Editing a minibinder against a Microvirga DUF1496 domain-containing protein

The starting design is a helical minibinder of 94 residues that lays its second and fifth helices against a DUF1496 domain-containing protein from Microvirga.

Target sequence: MRSLVLLLALAATPAAAQAERVTLQSLHVLCSTPATANYLNELRSNRSAWTAQVKSETAQKRCTILPAATNVWVESRSGALTCVKGDDLPNCGWTVLDAAG

Starting binder: QAERLLAGMTASEAAEEALEMAISGPSPPYLRRFRRRFFEKFRHLMTREDRREYRRIMRLHRRAVREGGEDEAFSQIKSRFAQLVLRVDDREEQ

On binder helix 2, Glu16, Leu19 and Ile23 cover a helical stretch of the target from Arg47 to Lys55. On helix 5, Ser79 and Gln83 meet the target's strand and loop around Ile65 and Pro67, while binder Leu86 and Asp89 reach target Lys55. All structures and changes in binding here are predictions, with nothing measured. Each mutant is made from the best design so far, the incumbent.

What does S79I do? Binder Ser79 rests against target Leu27 and Pro67 and hydrogen-bonds to the Ala68 backbone.

Result: A large predicted loss, with no reliable placement of the binder. Isoleucine may be too bulky for this spot.

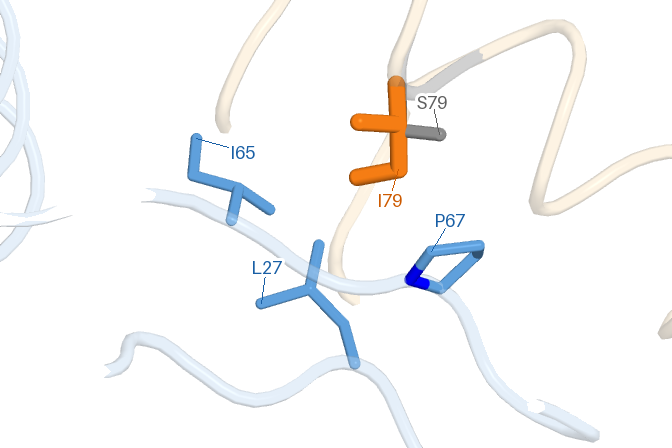
S79I near target Leu27, Ile65 and Pro67 (blue), with the old side chain gray, the new one orange and the old binder laid onto the new pose. These views use one predicted model apiece and draw its polar contacts as dashes; the text follows the consensus of the predictions, so the two can differ.

How does D89A fare? Binder Asp89 forms a salt bridge with target Lys55.

Result: Predicted affinity is higher, and this mutant becomes the incumbent. Ala89 makes no lasting contact, but binder Glu16 now pairs with target Lys55, which may make the aspartate dispensable.

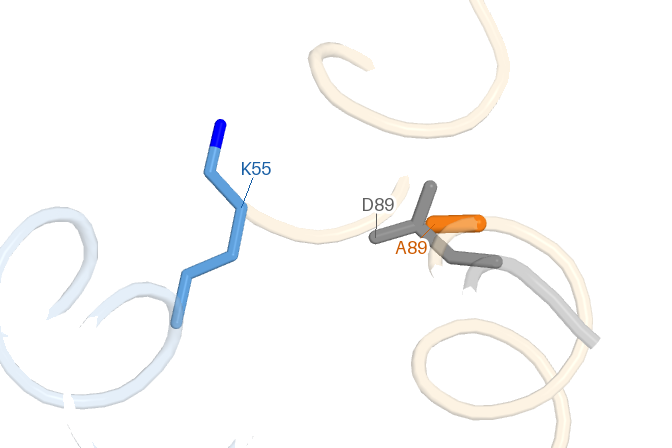
D89A beside target Lys55.

What follows from L19F? Binder Leu19 sits against target Trp50, Thr51 and Val54.

Result: The calculation strongly disfavors it and finds no dependable pose. The rigid ring probably fits this surface less well than leucine.

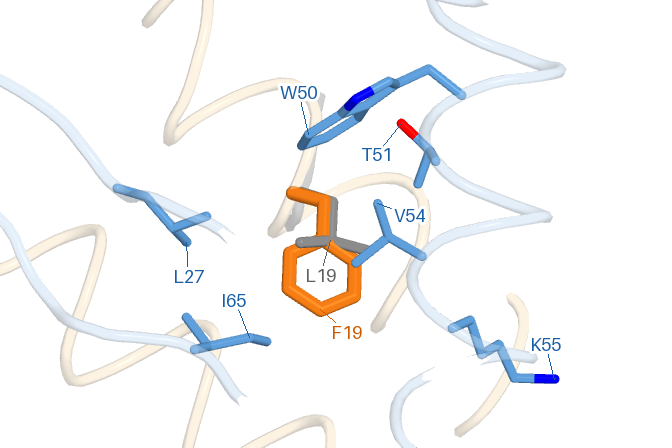
L19F among target Trp50, Thr51 and Val54.

What about E16F? Binder Glu16 lies against target Thr51 and Lys55, pairing with the lysine's charge.

Result: Predicted affinity is far lower, and the binding mode is uncertain. Trading a salt bridge for a bulky nonpolar ring is a plausible cause.

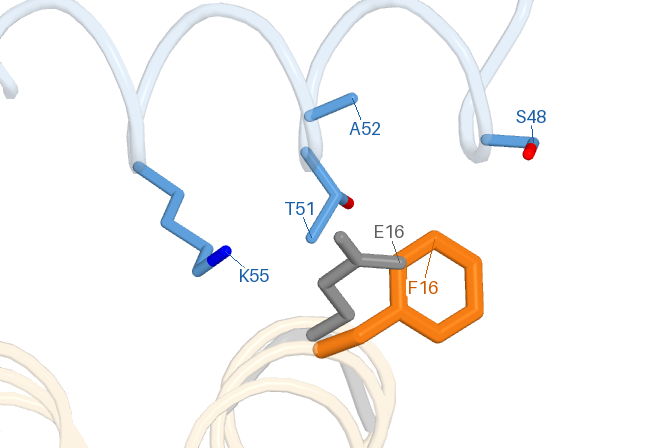
E16F near target Ser48, Thr51 and Lys55.

How do L19S and S79N work together? Binder Leu19 covers target Trp50, Thr51 and Val54, while binder Ser79 meets target Leu27, Pro67 and Ala68.

Result: A large predicted loss, without a settled pose. Serine may leave the target helix poorly covered, though either edit could be responsible.

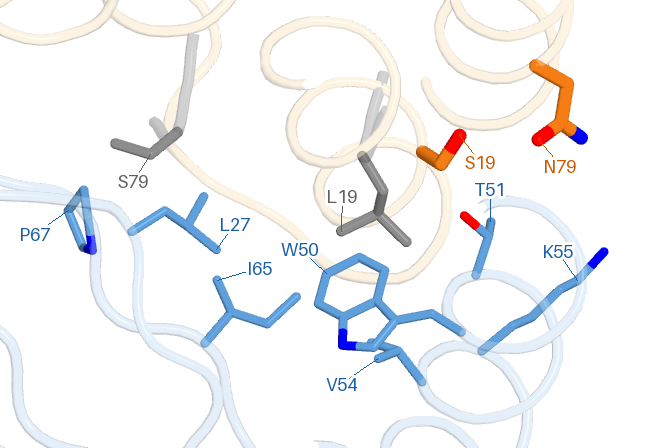
L19S and S79N with target Trp50, Val54 and Pro67.

What happens with I23F and L86Y? Binder Ile23 touches target Arg47 and Trp50, and binder Leu86 touches target Lys55 and Ile65.

Result: This mutant is expected to be a much weaker binder and cannot be placed reliably. Either ring might crowd the interface.

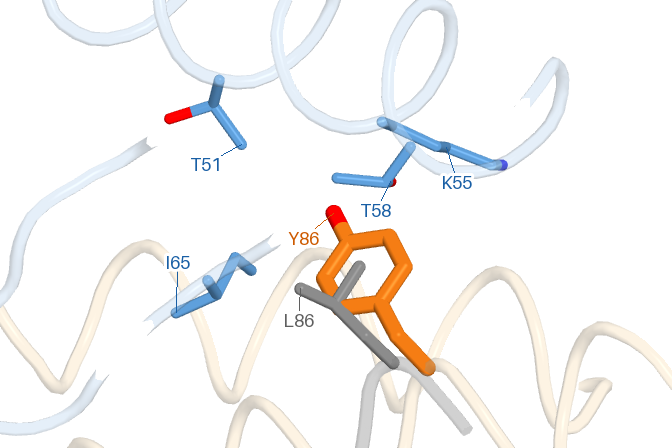
L86Y near target Lys55, Thr58 and Ile65.

Does combining E16F and L19F change the picture? Binder Glu16 and Leu19 share target Thr51, and the glutamate also pairs with target Lys55.

Result: Predicted affinity is again far lower, with no clear pose. Neither ring appears to compensate for the other.

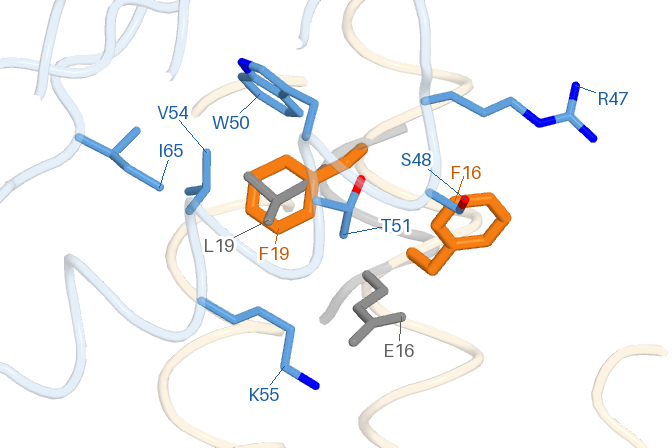
E16F and L19F against target Trp50, Thr51 and Lys55.

What do Q76Y and D90Y bring to helix 5? Binder Gln76 touches target Ala69, and binder Asp90 forms a salt bridge with target Lys61.

Result: A predicted loss. Binder Tyr76 lies on target Pro67, and binder Tyr90 on target Ala59. This packing may not repay the contacts given up, but the edits cannot be judged separately.

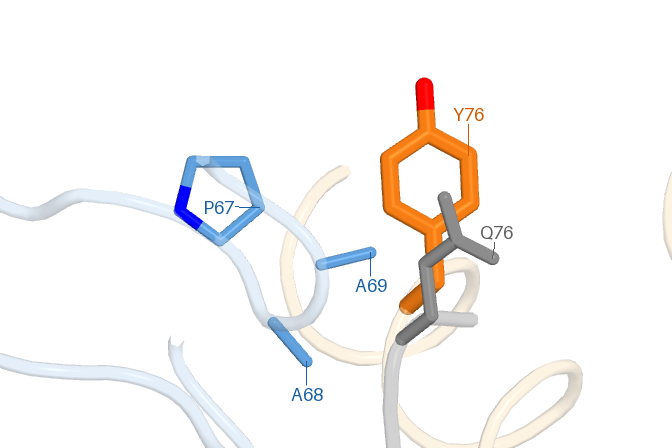
Q76Y beside target Pro67, Ala68 and Ala69.

How do S79V and Q83N fare? Binder Ser79 and Gln83 both touch target Pro67, and hydrogen-bond to the target backbone at Ala68 and Ile65 respectively.

Result: The pair is strongly disfavored by the calculation, and its placement is unresolved. The shorter asparagine may strain the fit against the strand, though valine's share is unknown.

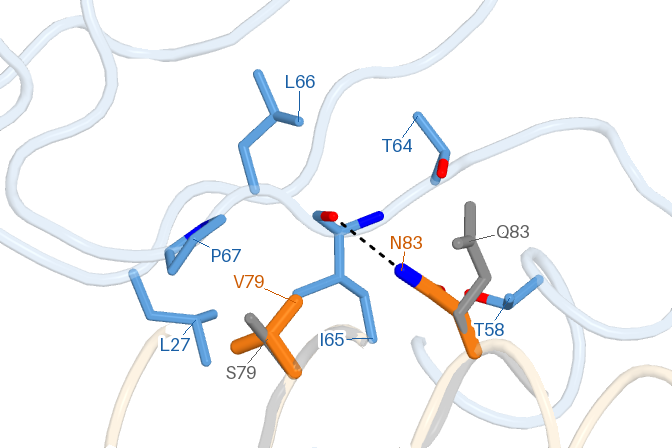
S79V and Q83N near target Ile65 and Pro67, with the old binder laid onto the new pose.

What comes of A82S and L86P? Binder Ala82 grazes target Leu27, while binder Leu86 rests on target Lys55 and Ile65.

Result: A large predicted loss, with no trustworthy pose. Proline lacks the backbone hydrogen a helix needs and may distort helix 5, although the serine could contribute.

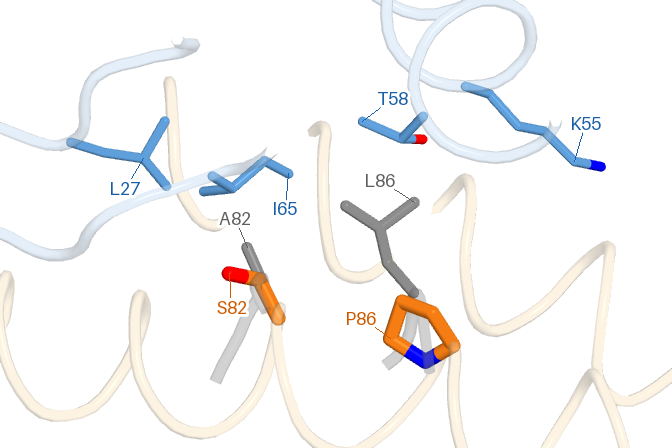
A82S and L86P with target Leu27, Lys55 and Ile65.

What about I23E with D90Y? Binder Ile23 leans on target Arg47 and Trp50, and binder Asp90 pairs with target Lys61.

Result: This mutant is expected to be a stronger binder, and both edits join D89A in the incumbent. Binder Glu23 forms a salt bridge with target Arg47 and touches Leu27. Binder Tyr90 spreads over target Lys55, Ser56, Ala59 and Gln60, hydrogen-bonding to the last. The pose shifts, bringing binder Ser75 and Gln76 onto target Pro67 and parting binder Glu16 from target Lys55. A matched charge and a broad ring plausibly anchor opposite ends of the target's helical stretch, but neither earns the credit alone.

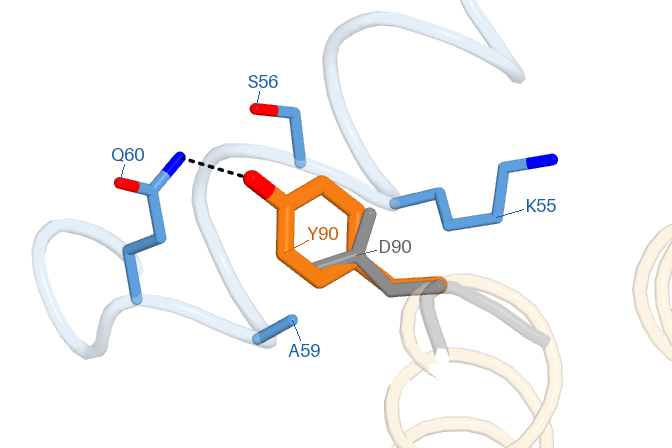
D90Y with target Lys55, Ser56, Ala59 and Gln60, the old binder laid onto the new pose.

How does this incumbent respond to E23A and Q83N? Binder Glu23 pairs with target Arg47, while binder Gln83 hydrogen-bonds to target Thr64 and the Ile65 backbone.

Result: Predicted affinity is far lower. Binder Asn83 keeps those hydrogen bonds, but Ala23 only brushes target Leu27 and Ala68, and binder Ser75 and Gln76 leave target Pro67. Although binder Glu16 takes over target Arg47, the rearranged interface seems to fit less well.

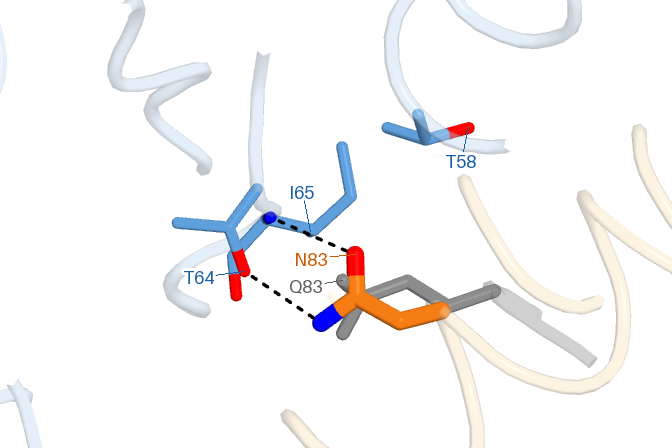
Q83N beside target Thr58, Thr64 and Ile65.

What does L19F do in the shifted pose? Binder Leu19 now rests on target Trp50.

Result: A large predicted loss. Binder Phe19 reaches target Leu27, Trp50, Thr51 and Ile65, yet binder Glu23 loses target Leu27 and binder Ser75 loses target Pro67. The ring seems to gain its contacts by displacing others.

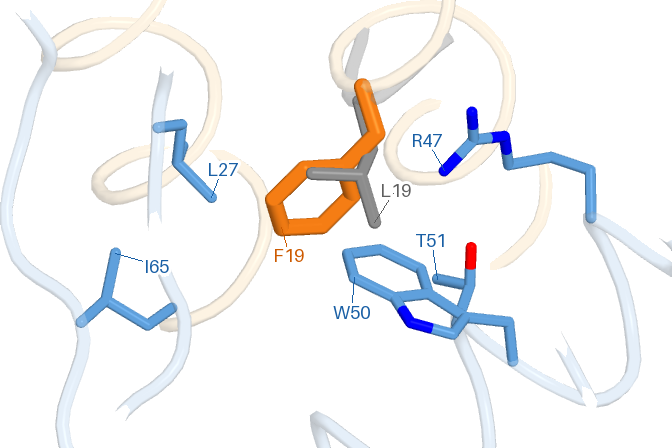
L19F among target Leu27, Trp50 and Ile65, with the old binder laid onto the new pose.

And Q83N alone? Binder Gln83 lies against target Ile65, hydrogen-bonding to its backbone and to Thr64.

Result: The calculation strongly disfavors it. Binder Asn83 holds target Ile65 but misses Thr64, and binder Ser75 leaves target Pro67. The E23A and Q83N mutant kept the Thr64 bond and also fared badly, so the shorter side chain may chiefly alter how helix 5 sits.

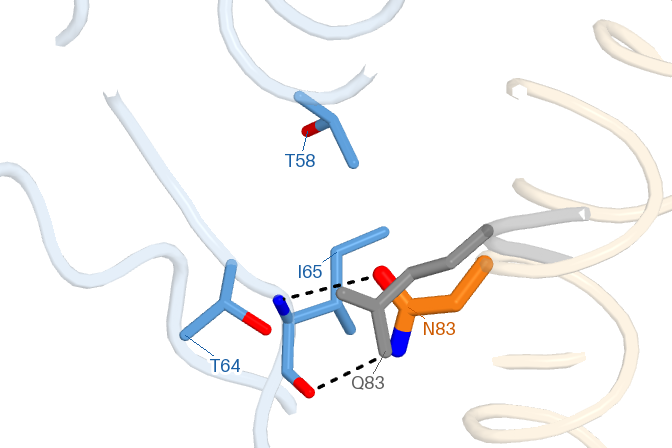
Q83N facing target Thr64 and Ile65.

What follows from L19H and E23I? Binder Leu19 touches target Trp50, and binder Glu23 meets target Leu27 and Arg47.

Result: A much weaker binder is expected, with no convincing pose. Isoleucine cannot form the salt bridge and histidine puts a polar ring in leucine's place, so both may contribute.

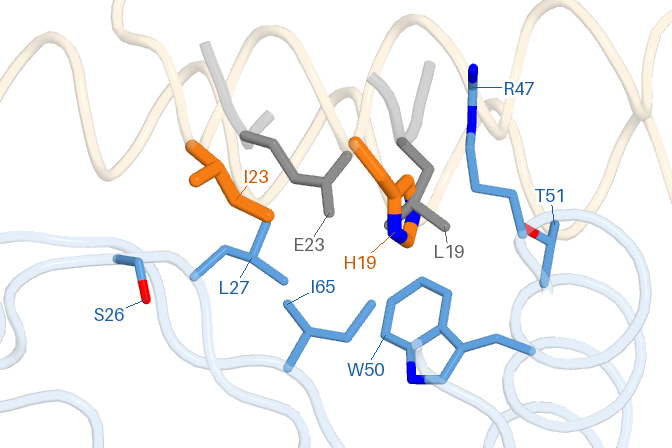
L19H and E23I near target Leu27, Arg47 and Trp50.

How does S79Y fare? Binder Ser79 now hydrogen-bonds to the backbone of target Ile65 and touches Pro67.

Result: Predicted affinity is much lower. Binder Tyr79 keeps that bond and covers target Ile65, Leu66 and Pro67, but binder Ser75 and Gln76 come off the proline. The ring probably props the helix away.

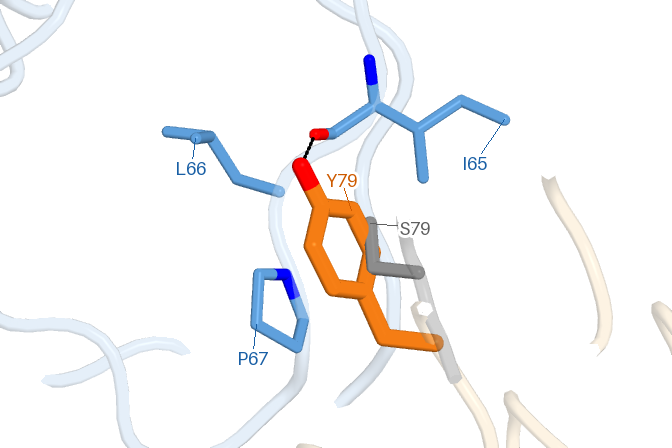
S79Y against target Ile65, Leu66 and Pro67.

What about S79K, replacing the same binder serine beside target Ile65 and Pro67?

Result: A large predicted loss. Binder Lys79 lies along target Leu66 and Pro67 and forms a salt bridge with target Asp88. Binder Ser75 and Gln76 again lose the proline, suggesting that the added length costs more than the charge pair returns.

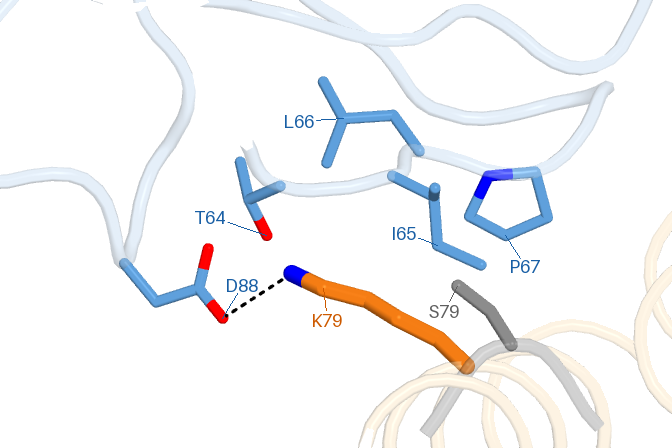
S79K with target Leu66, Pro67 and Asp88.

What do L6G and S79V do together? Binder Leu6, in helix 1, has no persistent target contact, while binder Ser79 meets target Pro67 and the Ile65 backbone.

Result: A predicted gain, and both edits are kept. Binder Val79 trades the hydrogen bond for nonpolar contact with target Ile65 and Pro67, while binder Ala15 and Leu19 regain target Lys55 and Val54 respectively. Valine may be compact enough to fit where larger residues do not. Binder Gly6 stays out of the interface, so contacts do not explain any part it plays.

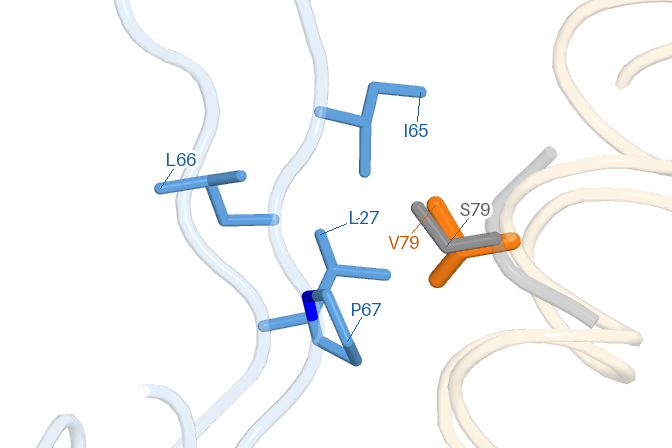
S79V among target Leu27, Ile65, Leu66 and Pro67.

The best design overall carries L6G, I23E, S79V, D89A and D90Y. It is expected to be a much stronger binder than the start, and its interface is modelled with confidence.

Final binder: QAERLGAGMTASEAAEEALEMAESGPSPPYLRRFRRRFFEKFRHLMTREDRREYRRIMRLHRRAVREGGEDEAFSQIKVRFAQLVLRVAYREEQ

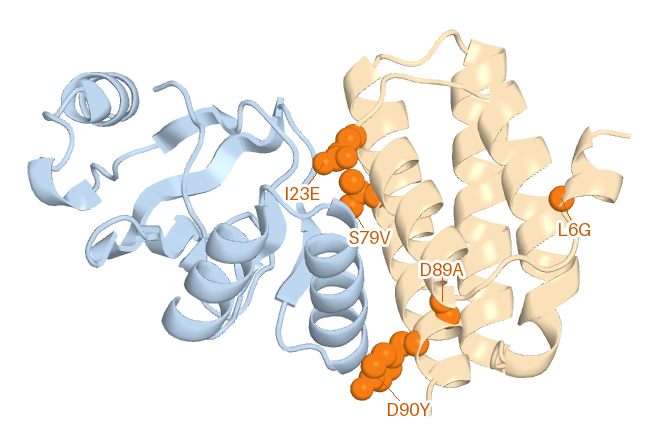
The whole final complex, with the target pale blue, the binder pale orange and side chains that differ from the start as orange spheres.

On binder helix 2, the predictions favor leucine at 19 against target Thr51 and Val54, glutamate over phenylalanine at 16, and an acid at 23 facing target Arg47. On helix 5, they favor a compact residue such as valine at 79 against target Ile65 and Pro67, glutamine's reach at 83 toward target Thr64 and Ile65, leucine retained at 86, alanine over aspartate at 89, and tyrosine at 90 across target Lys55 to Gln60. Support for binder Glu23, Val79 and Tyr90 comes only from paired edits.

The predictions disfavor phenylalanine at binder position 19, large side chains at 79, shortening at 83 and, probably, proline within helix 5. They also caution against adding contacts at one position when doing so lifts its neighbours off target Pro67.